User: What surface of the target, a DUF2553 family protein from Xylanibacillus composti, does this 94-residue minibinder cover?

Target: MQIHIEQASMERTEDKRFVGKVYVRVEGHKQPYEIIVDSKNMKDWGYALYFQRDSGPEEEIDALDAYIDEHEDVFERIVQAAKDAYQEGKERD

Starting binder: MITFEEARERLLRVLEENGFSGARIEIVPDEENDSVRILIYEEEEPDQPRIKMDMTIDDFRDEDSFEIVLRLLDRYLEKGGDLHYVYIRIRREQ

Co-folded model of the target and the binder:
Amino acid sequence: MQIHIEQASMERTEDKRFVGKVYVRVEGHKQPYEIIVDSKNMKDWGYALYFQRDSGPEEEIDALDAYIDEHEDVFERIVQAAKDAYQEGKERD
Amino acid sequence: MITFEEARERLLRVLEENGFSGARIEIVPDEENDSVRILIYEEEEPDQPRIKMDMTIDDFRDEDSFEIVLRLLDRYLEKGGDLHYVYIRIRREQ
Repeated sequence: MQIHIEQASMERTEDKRFVGKVYVRVEGHKQPYEIIVDSKNMKDWGYALYFQRDSGPEEEIDALDAYIDEHEDVFERIVQAAKDAYQEGKERD
Repeated sequence: MITFEEARERLLRVLEENGFSGARIEIVPDEENDSVRILIYEEEEPDQPRIKMDMTIDDFRDEDSFEIVLRLLDRYLEKGGDLHYVYIRIRREQ
């Protein structure tokens, strides 16, 4: 499965959490995805996966979820994109 | 530490606050695999869960980890209830 990270951002919320938003497109899938990651410590993450704008086929999002769950390096790549975006924002300041 | 009953009550509260009345919640522990799956169904589609959550039993019982799940659910519901299928997981780096 070829996963393309289209855009990533991360902010630190008022309650001192790290919340990242990562837009993902999968080659051959009909609709793009949004992934939200949330953590206090950048080590223990909650994440949510859903369609970015319009719902696509259930079998396609189900396959993406399974792929991320089975491939730790893919999850780490998604989180790292958000971390990199956060760090770039801090360096400008 | 939270109980299954407490978890259900907190999930229902978030759902109701976002206009998801009549939702059905199924909490399925699997002690052999140290996991909990939570499935949430809309009244109009009783055979197909709209929301699927997976975490370890330890994460389910941990207040901070379960709060993350509730935050992610609330964010998804706020975005727009017309988007079908969301997957929520707790995951550790490493």

Reply: It covers a sheet face and the neighboring acidic helices. The binder's third helix lies across the sheet, while its fourth strand pairs with the target's edge strand around Tyr47 and Leu49. All structures and outcomes here are computed, not measured.

User: The starting binder is our template, the running best. What does the mutation p.Ile90Val do?

Reply: Ile90, on the fourth strand, only grazes target Trp45 and Gly46. The predicted effect is neutral, so the template stays. Valine makes the same faint contacts, suggesting that the missing methyl group does little there.

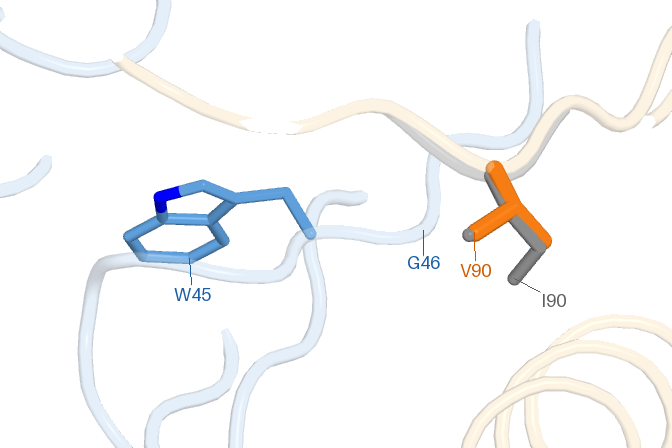
Binder p.Ile90Val beside target Trp45 and Gly46, with the old side chain gray, the new one orange and target residues blue. Dashes in these pictures mark polar contacts in a single prediction; the discussion ignores those that don't recur across predictions.

User: What about p.Leu72Trp?

Reply: Leu72, on the third helix, rests against target Ile36, Gly46, Tyr47 and Ala48. The mutation is predicted to destabilize the complex greatly and is dropped. No reliable binding arrangement emerges, perhaps because the indole is too bulky for a space that suits leucine.

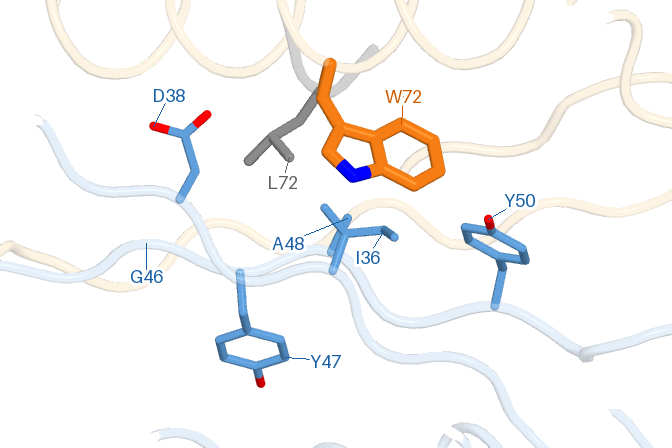
Binder p.Leu72Trp with target Ile36, Gly46, Tyr47 and Ala48.

User: And p.Leu72Asp?

Reply: This replaces the same leucine on that largely nonpolar patch. It is expected to hurt badly, so Leu72 stays. Asp72 forms a backbone hydrogen bond with target Tyr50, but loses the packing and sits near target Asp38, whose salt bridge to binder Arg71 disappears. Lost hydrophobic contact and charge repulsion probably both contribute.

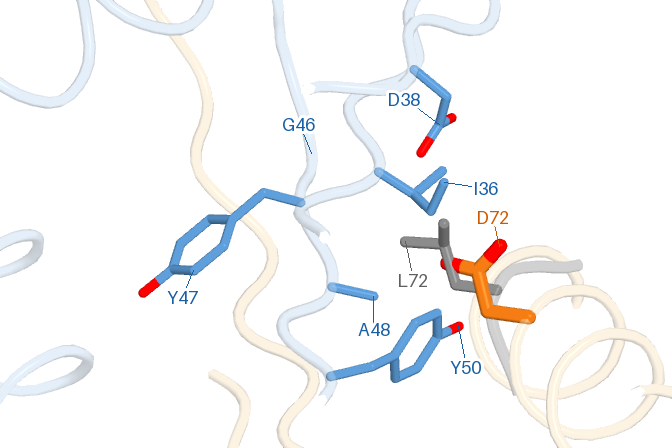
Binder p.Leu72Asp with target Ile36, Asp38, Ala48 and Tyr50.

User: How do p.Tyr87Met and p.Ile90Lys fare together?

Reply: Tyr87, on the fourth strand, pairs its backbone with target Leu49, lies against Ile61, Asp62 and Asp65, and hydrogen-bonds to Asp62. Ile90 hardly reaches the target. The pair underperforms in silico and is discarded. Met87 retains only the backbone pairing and Asp65 contact, while Lys90 remains marginal. Losing hold of the target helix may matter, but either mutation could be responsible.

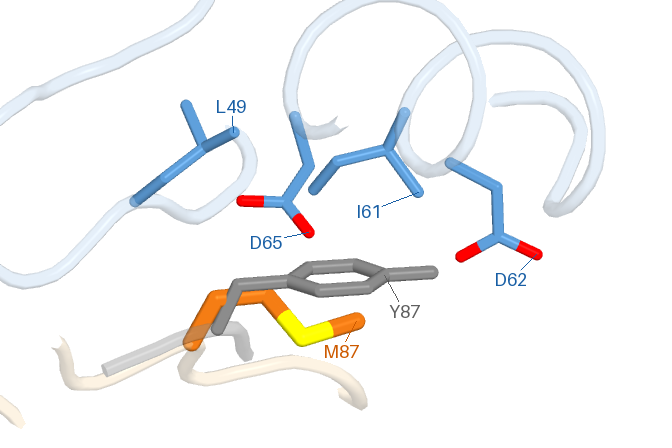
Binder p.Tyr87Met with target Leu49, Ile61, Asp62 and Asp65.

User: What happens with p.Leu72Asn and p.Arg91Lys?

Reply: Leu72 covers the sheet patch. Arg91, just beyond the fourth strand, pairs its backbone with target Trp45, contacts Tyr47 and Phe75, and hydrogen-bonds to the backbone of target Ile68. The predicted effect is negative, and neither is kept. Asn72 packs against target Ala48 alone. Lys91 gains a salt bridge to target Asp69 but loses Tyr47 and Ile68. Reduced packing at either position could explain it.

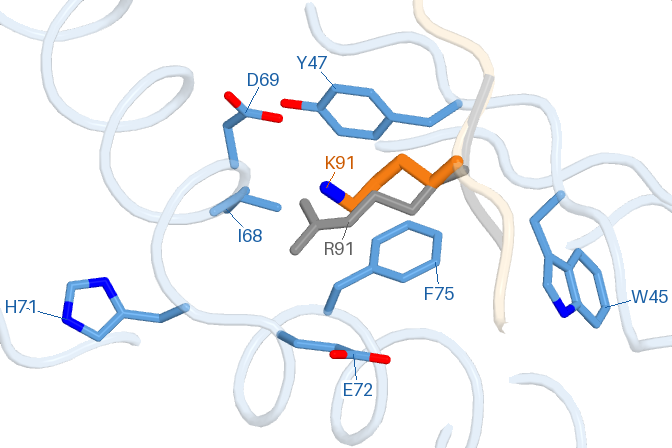
Binder p.Arg91Lys with target Trp45, Tyr47, Ile68, Asp69 and Phe75.

User: Next are p.Ile68Asp and p.Asp82His.

Reply: The binder's Ile68, on the third helix, touches target Asp38, and its loop residue Asp82 brushes target Ser55. The pair is about level by the score, leaving the template unchanged. Asp68 forms a salt bridge with target Arg17, and His82 has no lasting contact. Binder Arg75 and Arg91 gain salt bridges while Arg71 loses its own, so the changes may cancel.

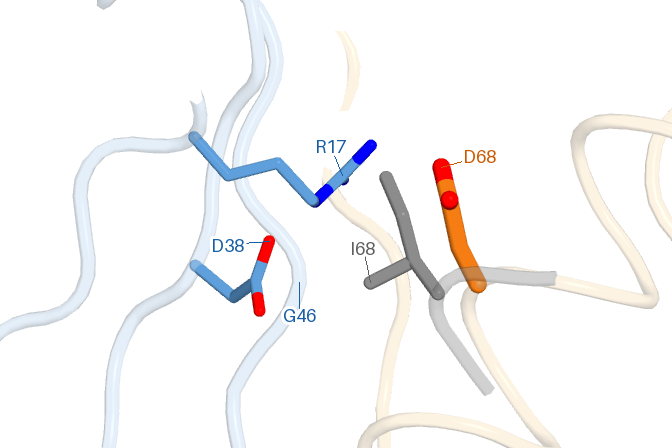
Binder p.Ile68Asp with target Arg17, Asp38 and Gly46.

User: What does p.Arg91Met do?

Reply: Arg91 lies against target Tyr47 and Phe75 and bonds to the target's Ile68 backbone. This mutation is predicted to stabilize the complex and enters the template. Met91 gives up that bond, keeps the backbone pairing with target Trp45, and packs against Tyr47, Ile68 and Phe75. A flexible, uncharged side chain probably suits these hydrophobic neighbors better than arginine or lysine.

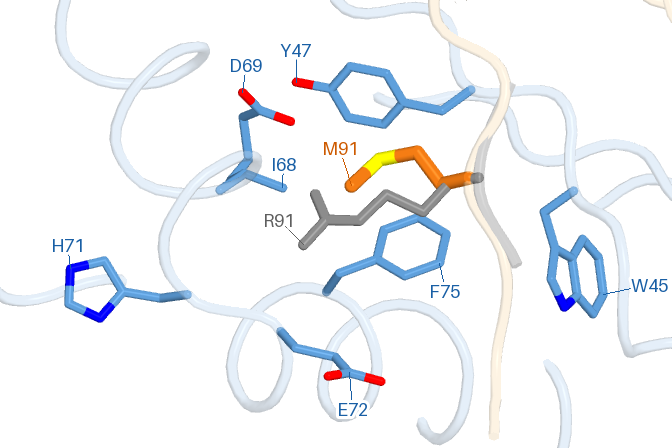
Binder p.Arg91Met with target Trp45, Tyr47, Ile68 and Phe75.

User: And p.Glu93His?

Reply: Glu93, in the binder's tail, pairs its backbone with target Lys43, rests on Trp45 and forms a salt bridge with Lys83. The variant is inferior by the score and is set aside. His93 only skims target Lys43, Asp44 and Glu72, and binder Arg92 stops packing against Asp44. The tail seems less well anchored in this setting.

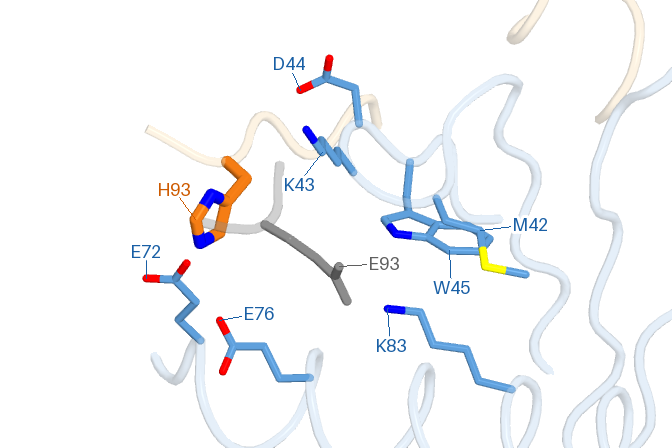
Binder p.Glu93His with target Lys43, Asp44, Trp45, Glu72 and Lys83.

User: How about p.Leu83Val with p.Tyr87Ser?

Reply: Leu83, in a loop, touches target Asp54, while Tyr87 spans target Ile61, Asp62 and Asp65. The pair is expected to hurt, so the template stands. Val83 contacts target Phe51 instead. Ser87 keeps the backbone pairing and hydrogen-bonds to target Asp65, but loses the packing. Serine may be too short, though this round cannot separate the mutations.

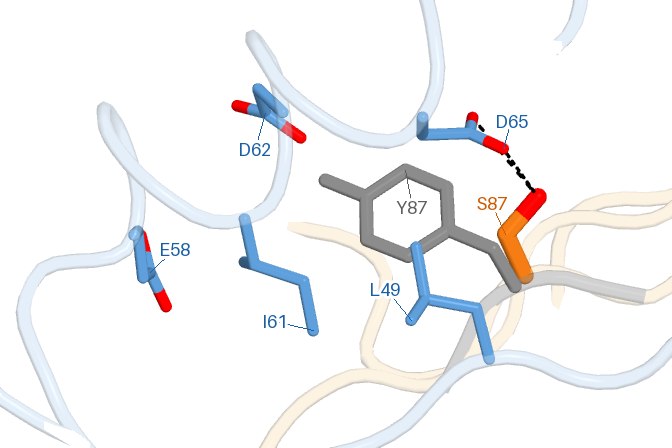
Binder p.Tyr87Ser with target Leu49, Ile61, Asp62 and Asp65.

User: What about p.Tyr87Arg with p.Glu93His?

Reply: Tyr87 faces the acidic target helix, and Glu93 holds target Lys43, Trp45 and Lys83. The combination outperforms the template in silico, and both mutations are carried forward. Arg87 keeps the Leu49 pairing and the packing on target Ile61 and Asp65, adding salt bridges to Glu58 and Asp62. His93 rests against target Asp44. Since histidine alone was unfavorable, arginine's length and charge are the likelier cause, although it is never tested alone.

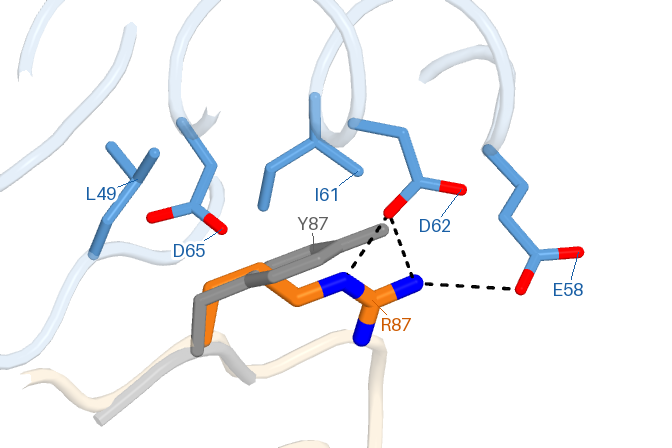
Binder p.Tyr87Arg with target Leu49, Glu58, Ile61, Asp62 and Asp65.

User: What comes of p.Arg89Tyr?

Reply: Arg89, on the fourth strand, pairs with and lies against target Tyr47, and forms salt bridges to Asp65 and Asp69. The predicted effect is strongly negative, so arginine stays. Tyr89 preserves the pairing and hydrogen-bonds to target Asp65, but both salt bridges go. A neutral ring apparently cannot replace a positive charge beside two carboxylates.

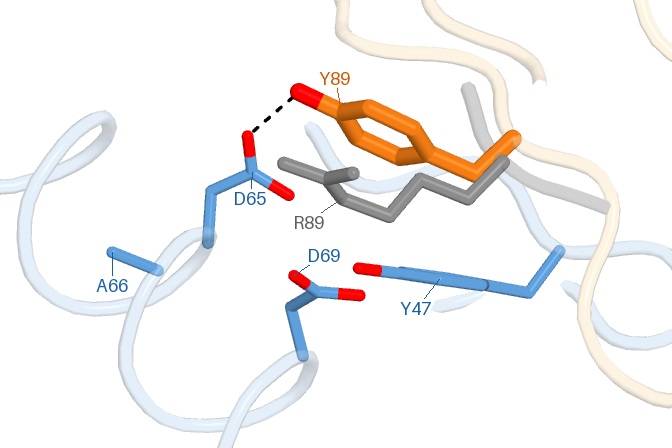
Binder p.Arg89Tyr with target Tyr47, Asp65 and Asp69.

User: And p.Tyr85Leu?

Reply: Tyr85, in the loop before the fourth strand, nestles against target Phe51, Glu58 and Ile61. The mutation is expected to make little difference and is not adopted. Leucine reaches the same residues, so nonpolar bulk seems sufficient without a ring or hydroxyl.

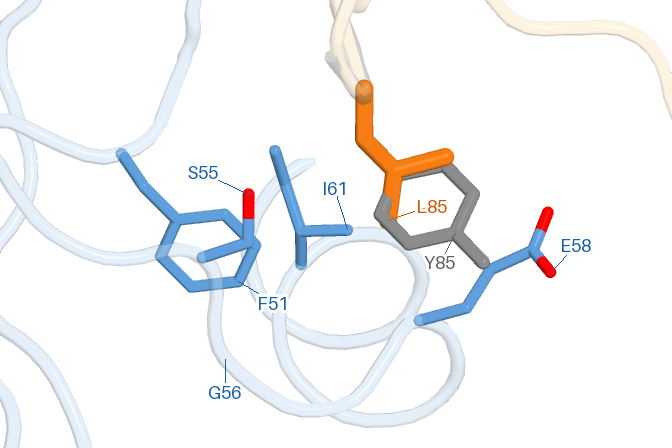
Binder p.Tyr85Leu with target Phe51, Glu58 and Ile61.

User: How do p.Met1Pro and p.Ile90Val do together?

Reply: Met1, at the binder's amino terminus, has no stable target contact, and Ile90 grazes target Trp45 and Gly46. The pair is superior by the score and becomes part of the template. Pro1 and Val90 add no contacts, so the interface does not explain the gain. Valine alone was neutral on an earlier template, but that does not establish proline as the cause.

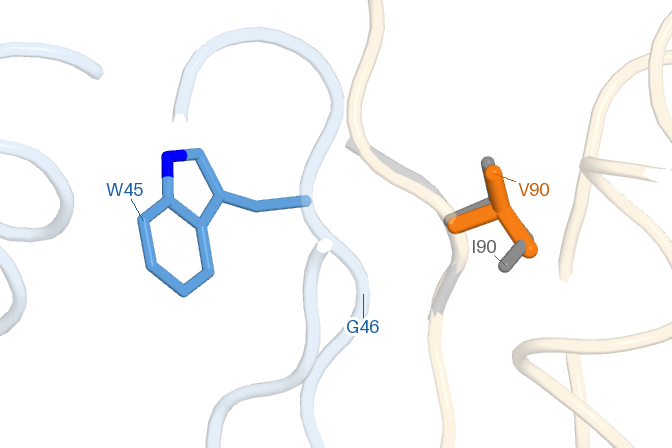
Binder p.Ile90Val with target Trp45 and Gly46.

User: What does p.Tyr76Phe do?

Reply: Tyr76, on the third helix, leans on target Tyr50. Removing its hydroxyl is predicted to destabilize the complex, so tyrosine remains. Phe76 still touches target Tyr50, while binder Arg87 loses its packing against target Ile61. A subtle shift is possible, but the local contacts offer no clear reason.

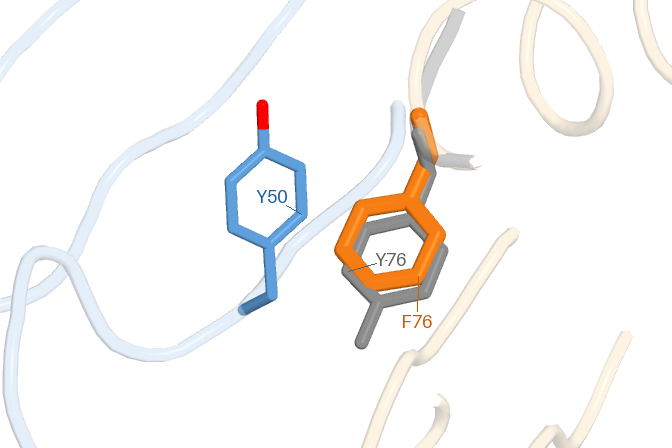
Binder p.Tyr76Phe with target Tyr50.

User: Next, p.Arg75Ala with p.Lys79Asp?

Reply: Both sit on the third helix. Arg75 forms a salt bridge with target Glu11 and covers Val19 and Ile36, while Lys79 lies against target Tyr50. The pair underperforms in silico and is left out. Ala75 scarcely reaches target Ile36. Asp79 bridges to target Lys21, but leaves Tyr50 and sits near Glu34. Lost packing and repulsion could both contribute.

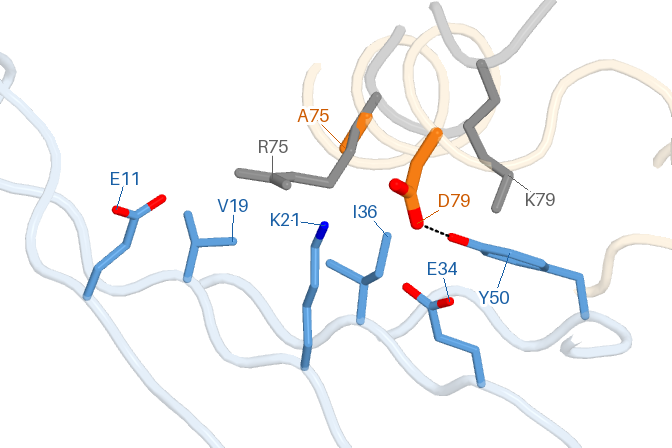
Binder p.Lys79Asp and p.Arg75Ala with target Glu11, Val19, Lys21, Glu34, Ile36 and Tyr50.

User: And p.Lys79Asp alone?

Reply: Lys79 lays its long side chain against target Tyr50. The predicted effect of replacing it is negative, and the template holds. Asp79 again loses that contact and lies near target Glu34, this time without the Lys21 bridge. A short, acidic side chain appears poorly suited here, whatever happens at binder position 75.

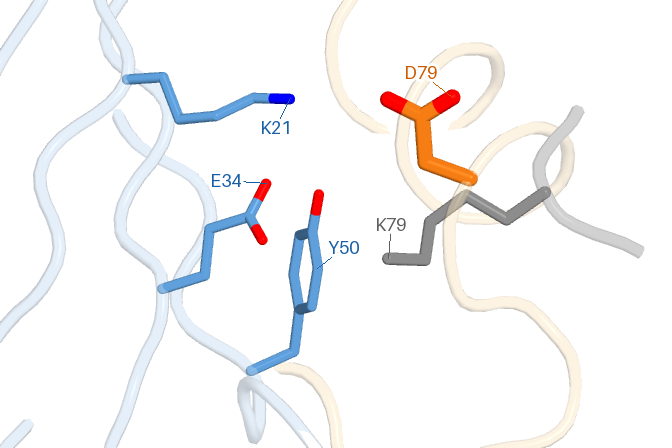
Binder p.Lys79Asp with target Lys21, Glu34 and Tyr50.

User: What about p.Arg75Ala with p.Gln94Asn?

Reply: Arg75 reaches target Glu11, Val19 and Ile36, and the terminal Gln94 hydrogen-bonds to target Glu72. This combination is expected to hurt and is not retained. Neither shorter side chain keeps a steady target contact. Arginine has more contacts to lose, but its share of the effect is uncertain.

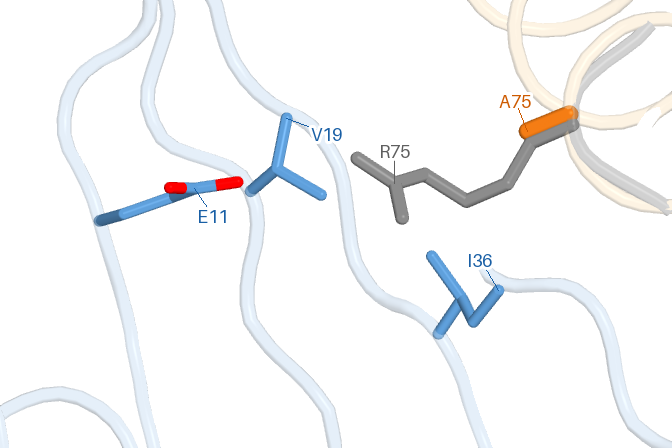
Binder p.Arg75Ala with target Glu11, Val19 and Ile36.

User: And p.Arg75Met with p.Arg89Glu?

Reply: Arg75 bridges to target Glu11 on the sheet, and Arg89 to target Asp65 and Asp69. The variant is far inferior by the score, so both arginines stay. Met75 packs against target Val19, Ile36 and Asp38 without the salt bridge. Glu89 keeps the strand pairing but puts negative charge beside both aspartates. That reversal is a likely cause, given the tyrosine result there, though methionine may contribute.

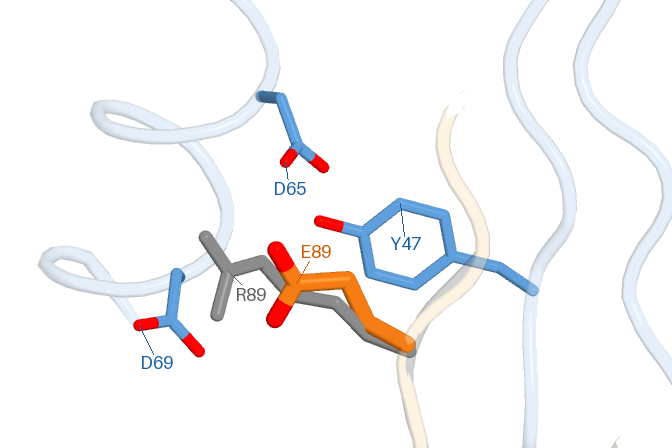
Binder p.Arg89Glu with target Tyr47, Asp65 and Asp69.

User: Which design is best overall?

Reply: It is the template carrying p.Met1Pro, p.Tyr87Arg, p.Ile90Val, p.Arg91Met and p.Glu93His. It far outperforms the starting binder in silico, and its interface is predicted with confidence.

Final binder: PITFEEARERLLRVLEENGFSGARIEIVPDEENDSVRILIYEEEEPDQPRIKMDMTIDDFRDEDSFEIVLRLLDRYLEKGGDLHYVRIRVMRHQ

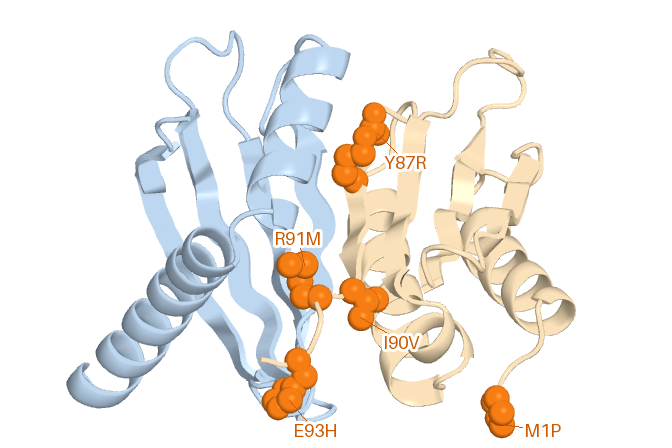
The whole final complex, with the target pale blue, the binder pale orange and the side chains that differ from the start as orange spheres.

User: So what does this target want from a binder?

Reply: The predictions favor a binder strand that pairs its backbone with target Trp45, Tyr47 and Leu49, with side chains matched to their surroundings. That means arginine at binder position 87 for target Glu58 and Asp62, arginine at 89 for target Asp65 and Asp69, and methionine at 91 for the hydrophobic cluster around target Tyr47 and Phe75.

On the binder's helix, they favor a medium-sized hydrophobic residue, Leu72, over target Ile36, Gly46 and Ala48, along with Tyr76 and Lys79 against target Tyr50. Arg75 also appears useful, though it is only ever changed alongside another residue. Binder position 85 accepts leucine or tyrosine, and position 90 isoleucine or valine.

The predictions argue against very bulky or polar residues at binder position 72, losing the positive charge at 89, aspartate at 79 and phenylalanine at 76. More tentatively, they disfavor side chains at 87 that lose touch with target Ile61 and Asp62.